User: My target is an EthD domain-containing protein from Alternaria: MPGATAIVLYPRKEGSTFDKEYYLKTHMPLAMKHWGPHGLKSYAVSELSADGPYSISSVMEFDSQEAVGKAMQDPGTKEIMDDVKNFTNSEPILVHGNIIGTS

The starting nanobody is: QLQLVETGGGLVKPGGSLRLSCVVSGFLNPLSSLAWVRQAPGKELEWVSDIKLIWGVTYYADSVKGRFTISTDNAKNTLYLQMSSLKPEDTAVYYCARELLLIGGEYPYWGQGTQVTVSS

The predicted pose of the binder on its target:
Amino acid sequence: MPGATAIVLYPRKEGSTFDKEYYLKTHMPLAMKHWGPHGLKSYAVSELSADGPYSISSVMEFDSQEAVGKAMQDPGTKEIMDDVKNFTNSEPILVHGNIIGTS
Amino acid sequence: QLQLVETGGGLVKPGGSLRLSCVVSGFLNPLSSLAWVRQAPGKELEWVSDIKLIWGVTYYADSVKGRFTISTDNAKNTLYLQMSSLKPEDTAVYYCARELLLIGGEYPYWGQGTQVTVSS
């Protein structure tokens, strides 16, 4: 079962804000709407511990790295990115890679 | 920290060509855009070109369309600006910059610039 992980991290900076309710009720469903057809299988959103450099993470499982690439190129991705200002002033960071092991 | 270092500037005659390079070190968020901006003596900064890293889509100011080409080489972490058909009005310091995702047109990370002089 090879797949890929895409992780979005929101930096913890002085003055940053994050609307968790909007993110969960509106933004993530919007992401699933556009990226589900490209192989986004699931996501988990975490509120990260206060002593670290990031406040919120979204860990997404995709069918493959190719699927991540196709999702990012979908026209709906612009809508997803344009929506970020509606829940945070923290600029998201994306990391992604192939899954090389599970248990 | 993200660092941007420009090279490749110089003196060139009208009609000539130059290739500017910008070496990127540190983490570059794939969601970002990279840009070339320039400042002629006594003038305000002028956006020249940018590239959206995820899509590889390029954009150009009207004043340089058809003459300049922006590109990246991910293996070398390098942004390029190929300039051709250069004109005296292209004389400027050229900066490589990272554009903010949420507030377009803002450049919190800049290089030191490289001088391009187009003169007979």
């Amino acid at each position: 079962m090879p797949g890929a992980t895409a992780i979005v991290l929101y930096p913890r900076k002085e003055g940053s804000t994050f609307d968790k309710e909007y993110y969960l009720k509106t933004h993530m469903p919007l992401a699933m709407k556009h990226w589900g057809p490209h192989g986004l299988k699931s996501y988990a959103v975490s509120e990260l511990s206060a002593d670290g450099p990031y406040s919120i993470s979204s860990v997404m499982e995709f069918d493959s790295q190719e699927a991540v690439g196709k999702a990012m190129q979908d026209p709906g991705t612009k809508e997803i990115m344009d929506d970020v200002k509606n829940f945070t002033n923290s600029e998201p960071i994306l990391v992604h890679g192939n899954i090389i092991g599970t248990s | 920290q993200l660092q941007l270092v420009e090279t490749g500037g110089g003196l060139v005659k009208p009609g000539g060509s130059l290739r500017l390079s910008c070496v990127v070190s540190g983490f570059l968020n794939p969601l970002s855009s990279l840009a070339w901006v320039r400042q002629a003596p006594g003038k305000e900064l002028e956006w020249v070109s940018d590239i959206k890293l995820i899509w590889g889509v390029t954009y150009y100011a009207d004043s340089v369309k058809g003459r300049f080409t922006i590109s990246t080489d991910n293996a070398k972490n390098t942004l390029y600006l190929q300039m051709s058909s250069l004109k005296p009005e292209d004389t400027a310091v050229y900066y490589c910059a990272r554009e903010l995702l949420l507030i377009g047109g803002e450049y919190p990370y800049w290089g030191q610039g490289t001088q391009v002089t187009v003169s007979s």

How does it sit on the target?

Reply: Its CDR1 lies along target residues Pro92 to Val95 and reaches Met81. CDR2 meets the target helix around Met72, while CDR3 covers target Val84 and the loop containing Glu91. Numbering is sequential along each chain, without an antibody scheme. All structures and outcomes here are computed, and none has been checked by experiment.

User: What does N29Y do in the first trial?

Reply: Binder Asn29 hydrogen-bonds to the target backbone at Pro92 and Leu94 and rests against Ile93. Tyrosine is predicted to weaken binding, so the start remains the current lead. The variant cannot be placed reliably, but a bulky ring probably cannot reproduce the small amide's hydrogen bonds.

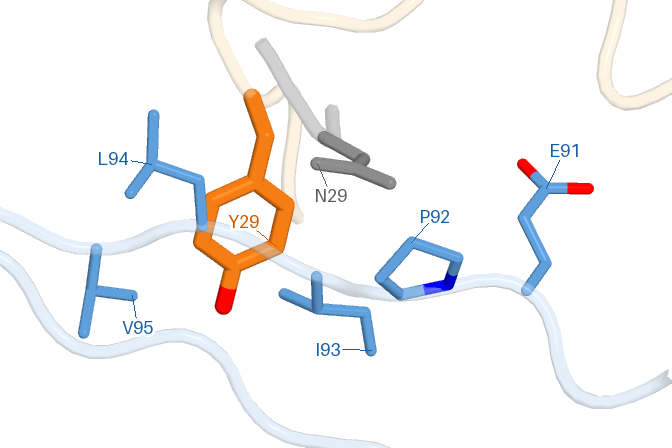
N29Y is laid onto the earlier pose, with the old side chain gray, the new one orange and target residues Glu91 to Val95 blue. Throughout, dashed lines are the polar contacts of just the one model drawn; only those that persist from model to model count as bonds in the text.

User: And L102I, in CDR3?

Reply: Binder Leu102 touches target Val84 and Asn89. Isoleucine comes out level in the prediction, and leucine stays. It keeps those contacts and adds target Ser90 and Glu91, suggesting that either hydrophobic shape fits.

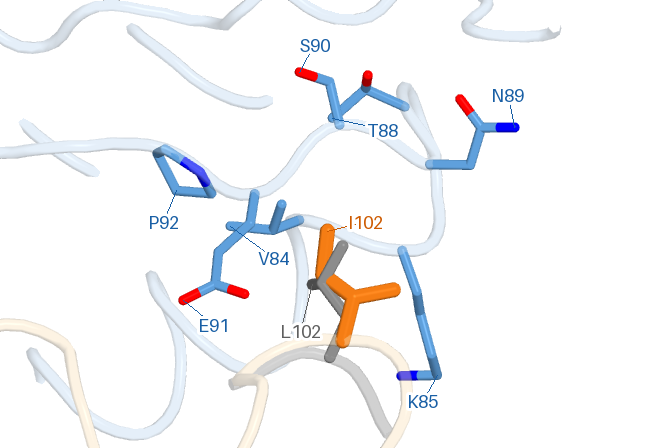
L102I is shown with target Val84, Asn89, Ser90 and Glu91.

User: What about L101I next door?

Reply: Binder Leu101 lies against target Glu91 and Pro92, its backbone hydrogen-bonding to Glu91. Predicted binding is about the same, so the replacement is not kept. Its pose is too uncertain to explain why.

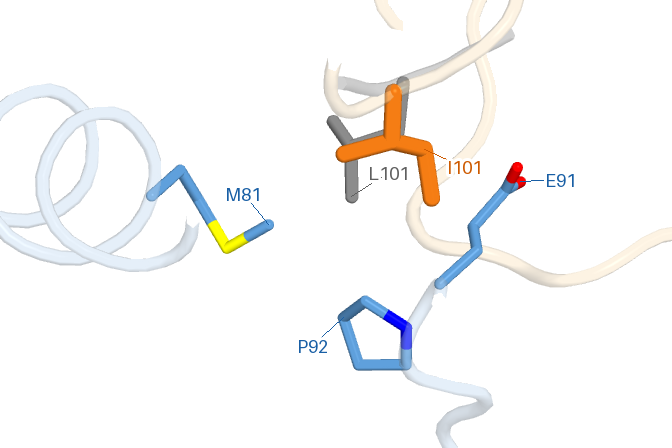
L101I appears beside target Met81, Glu91 and Pro92.

User: How does W55N fare?

Reply: Trp55, in CDR2, hydrogen-bonds to the backbone of target Met72 and touches Gln73, Thr77 and Lys78. The variant comes out ahead in the prediction and becomes the current lead.

Asn55 only grazes target Met72 and Gln73, but CDR3's contacts shift. Target Glu91 loses its salt bridge to binder Arg98 and its packing with Leu101, while gaining contact with Leu100 and a hydrogen bond to Leu102's backbone. Leu102 also reaches target Lys85. Removing the large ring may let the nanobody settle differently.

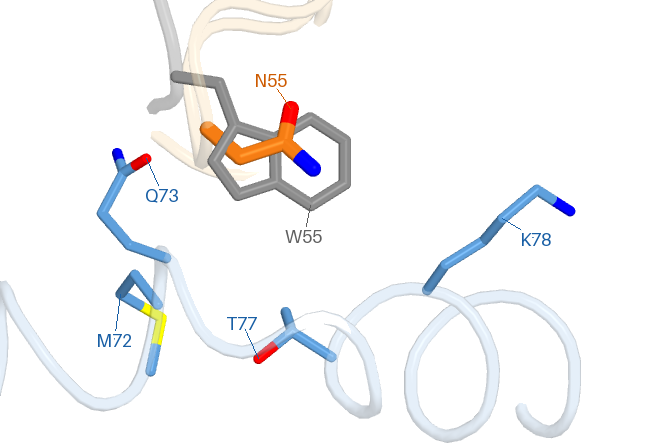
W55N is shown with target Met72, Gln73, Thr77 and Lys78.

User: What happens with P30N?

Reply: Binder Pro30 rests on target Leu94. This variant is far less likely to bind, by the model, and is dropped. No dependable pose emerges; a polar amide may be a poor partner for that leucine.

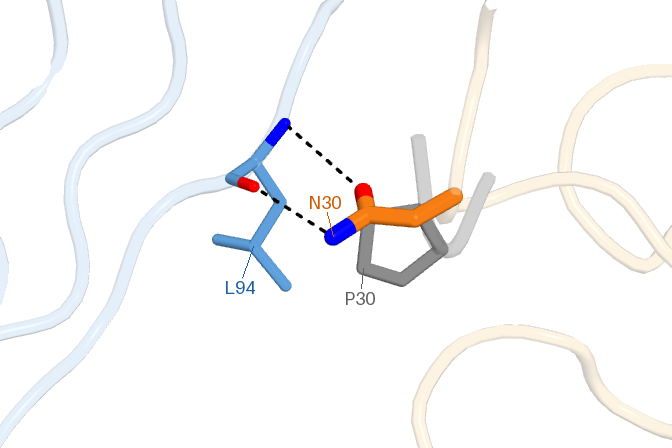
P30N appears next to target Leu94.

User: And I103K?

Reply: Ile103, in CDR3, has no consistent contact with the target. Lysine is predicted to strengthen binding and joins Asn55 in the current lead. It just brushes target Glu91, while binder Leu101 gains contact with target Val84. A positive charge near the glutamate may help, though no salt bridge appears.

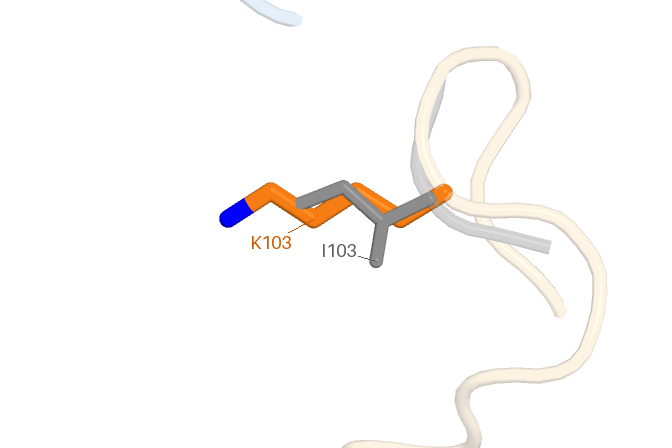
I103K is shown with no target residue close enough to draw.

User: What does L31R do?

Reply: Binder Leu31 nestles among target Met81, Pro92, Ile93 and Leu94. Arginine comes out far behind in the prediction, so leucine stays. The model finds no convincing placement, plausibly because burying a charge in this hydrophobic patch is costly.

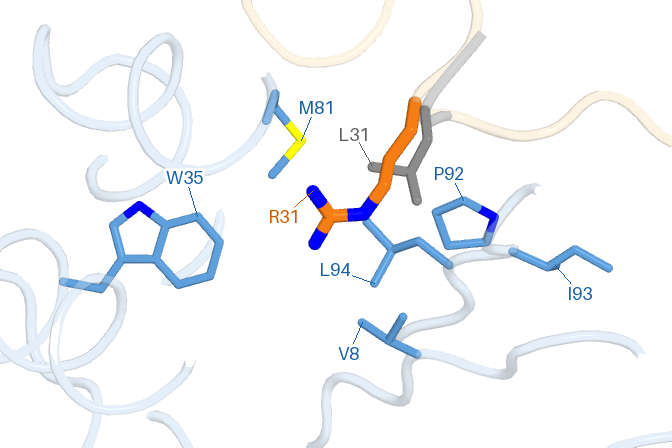
L31R is laid onto the earlier pose among target Val8, Trp35, Met81 and Pro92 to Leu94.

User: How about L102D?

Reply: Binder Leu102 now touches target Val84, Lys85 and Asn89 to Glu91, with a backbone hydrogen bond to Glu91. The variant is expected to be a weaker binder and is set aside.

Asp102 hardly reaches target Val84. Binder Arg98 and Leu101 regain their salt bridge and packing with target Glu91, but Leu100 loses its contact there, and Leu101 loses its hydrogen bond and its contact with target Val84. A short, charged side chain probably cannot seat the loop as leucine does.

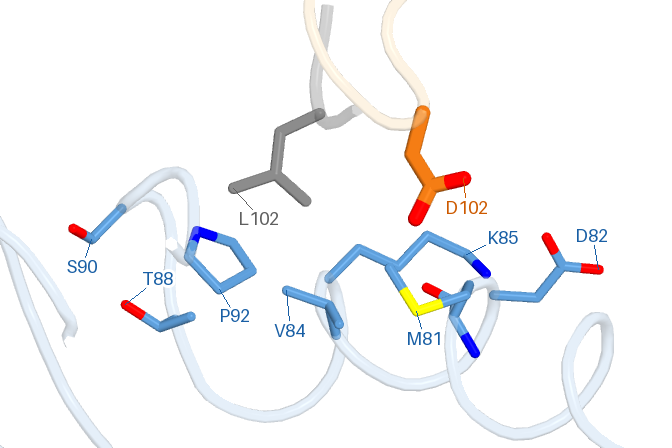
L102D is shown with target Met81, Asp82, Val84 and Lys85.

User: And L31F?

Reply: Binder Leu31 still sits against target Met81 and Pro92 to Leu94. Phenylalanine leaves predicted binding about where it is and is not adopted. The ring keeps those contacts and reaches target Val8, so the patch seems to accept a larger hydrophobic group without rewarding it.

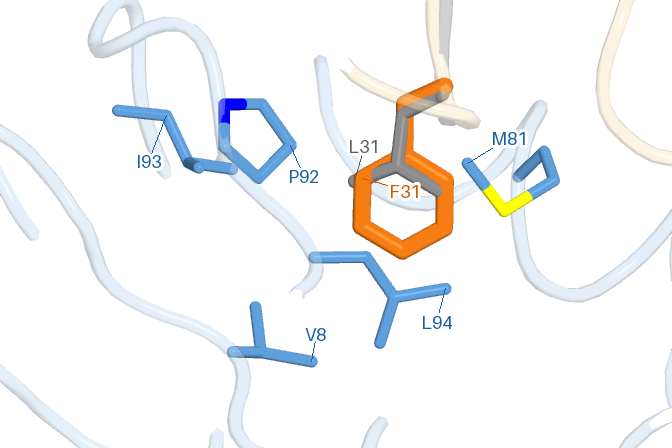
L31F appears among target Val8, Met81 and Pro92 to Leu94.

User: What comes of P30L?

Reply: Binder Pro30's partner is target Leu94. The prediction is roughly a tie, and proline stays. Leu30 keeps that contact, and binder Ile54 gains one with target Met81. Taken with P30N, this suggests nonpolar character matters more here than proline's rigid ring.

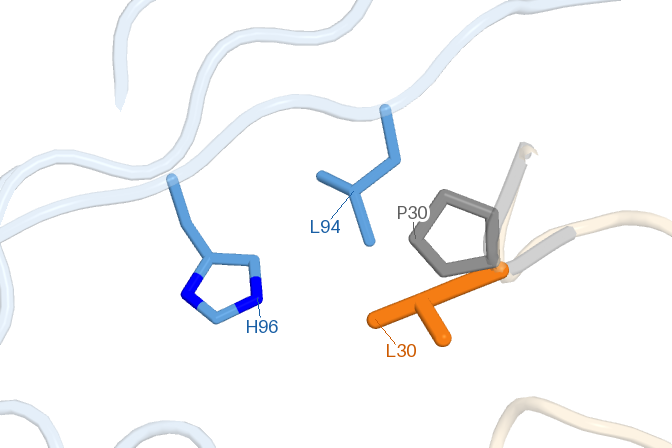
P30L is shown beside target Leu94 and His96.

User: What about N55D?

Reply: In the current lead, Asn55 touches target Gln73 and hydrogen-bonds to it through its own backbone. Aspartate is expected to bind about equally well, so asparagine remains. Asp55 only skims target Met72 and Gln73, implying that the hydrogen bond contributes little.

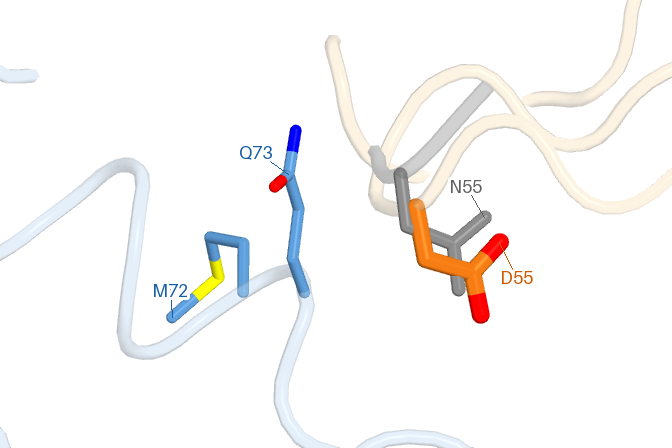
N55D appears with target Met72 and Gln73.

User: How does the L102N trial go?

Reply: Binder Leu102 spans target Val84, Lys85 and Asn89 to Glu91. The variant is predicted to bind worse and is not kept. Asn102 trades those contacts for a hydrogen bond to the backbone of target Met81. Binder Arg98 and Leu101 again engage target Glu91 as Leu100 lets go, and Leu101 leaves target Val84. Since neutral asparagine also falls short, lost hydrophobic packing is a likelier cause than charge alone.

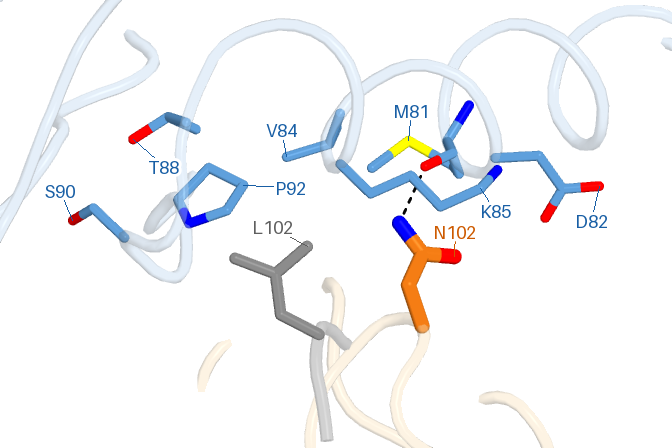
L102N is shown with target Met81, Val84, Lys85 and Ser90.

User: And P108D?

Reply: Pro108, in CDR3, makes no lasting contact with the target. The variant is more likely to bind, by the model, and becomes the current lead, retaining Asn55 and Lys103. Asp108 makes no lasting contact either, and binder Leu101 loses touch with target Val84, so the contacts do not explain the result.

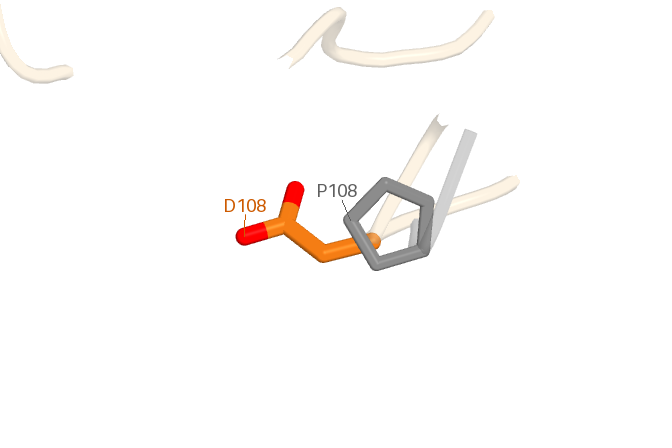
P108D is shown with no target residue within drawing range.

User: What does L100K do?

Reply: Binder Leu100 leans on target Glu91. Lysine comes out behind in the prediction, so leucine is retained. Despite its opposite charge, Lys100 scarcely meets Glu91. Binder Leu101 picks up packing there, while Leu102 loses target Lys85. Nonpolar packing at this position may help hold the loop in place.

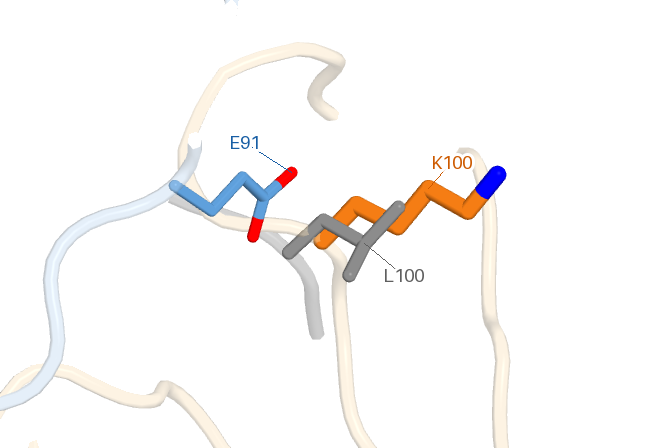
L100K appears beside target Glu91.

User: How about F27M?

Reply: Phe27, in CDR1, covers target Ile93 and Val95. This replacement is predicted to weaken binding and is dropped. Met27 keeps no stable contact, suggesting that a flexible chain covers these strand residues less well than a flat ring.

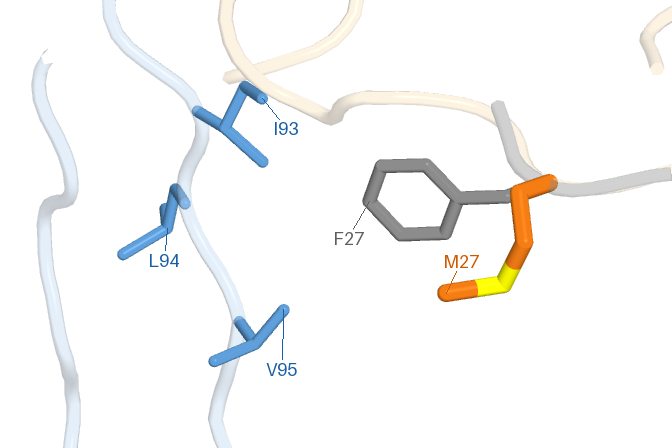
F27M is shown with target Ile93, Leu94 and Val95.

User: And N55Q?

Reply: Binder Asn55 now only grazes target Met72 and Gln73. Predicted binding is essentially unchanged, so the current lead stands. Gln55 touches target Gln73 and hydrogen-bonds to the backbone of Gln73 and Asp74, while binder Ile54's backbone also bonds to Gln73. These bonds may merely replace ones made with water.

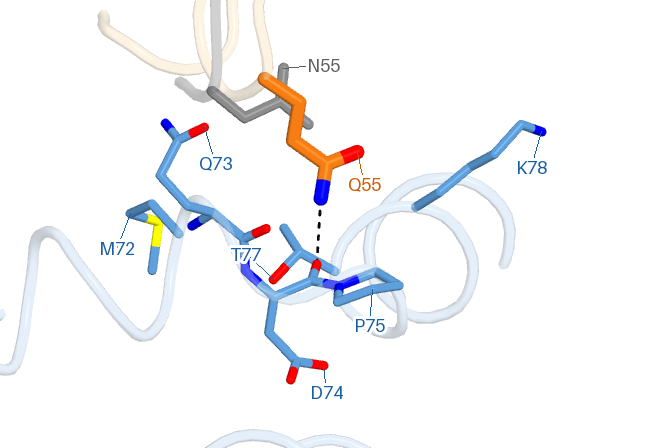
N55Q appears with target Met72, Gln73 and Asp74.

User: Which design is best overall?

Reply: The one carrying W55N, I103K and P108D comes out far ahead of the start in the prediction, with moderate confidence in its modelled interface. Its sequence is: QLQLVETGGGLVKPGGSLRLSCVVSGFLNPLSSLAWVRQAPGKELEWVSDIKLINGVTYYADSVKGRFTISTDNAKNTLYLQMSSLKPEDTAVYYCARELLLKGGEYDYWGQGTQVTVSS

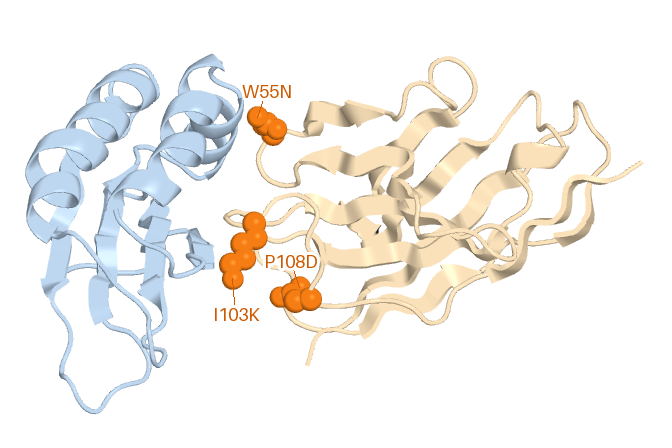
The final complex shows the target in pale blue and the binder in pale orange, with side chains that differ from the start as orange spheres.

User: What does this target want from a binder?

Reply: The predictions favor hydrophobic packing backed by backbone hydrogen bonds. Along target Pro92 to Val95, that means an aromatic ring at binder position 27, asparagine at 29, and nonpolar residues at 30 and 31. Around target Val84 and Glu91, they favor binder leucines at 100 to 102, with isoleucine tolerated at 101 or 102 in the starting design.

Binder Ile54 rests on target Met72, while position 55 does better in the model with a smaller polar residue than with tryptophan. Binder Lys103 and Asp108 are favored too, despite little or no direct contact. The predictions argue against methionine at 27, tyrosine at 29, asparagine at 30, arginine at 31, lysine at 100 and short polar side chains at 102.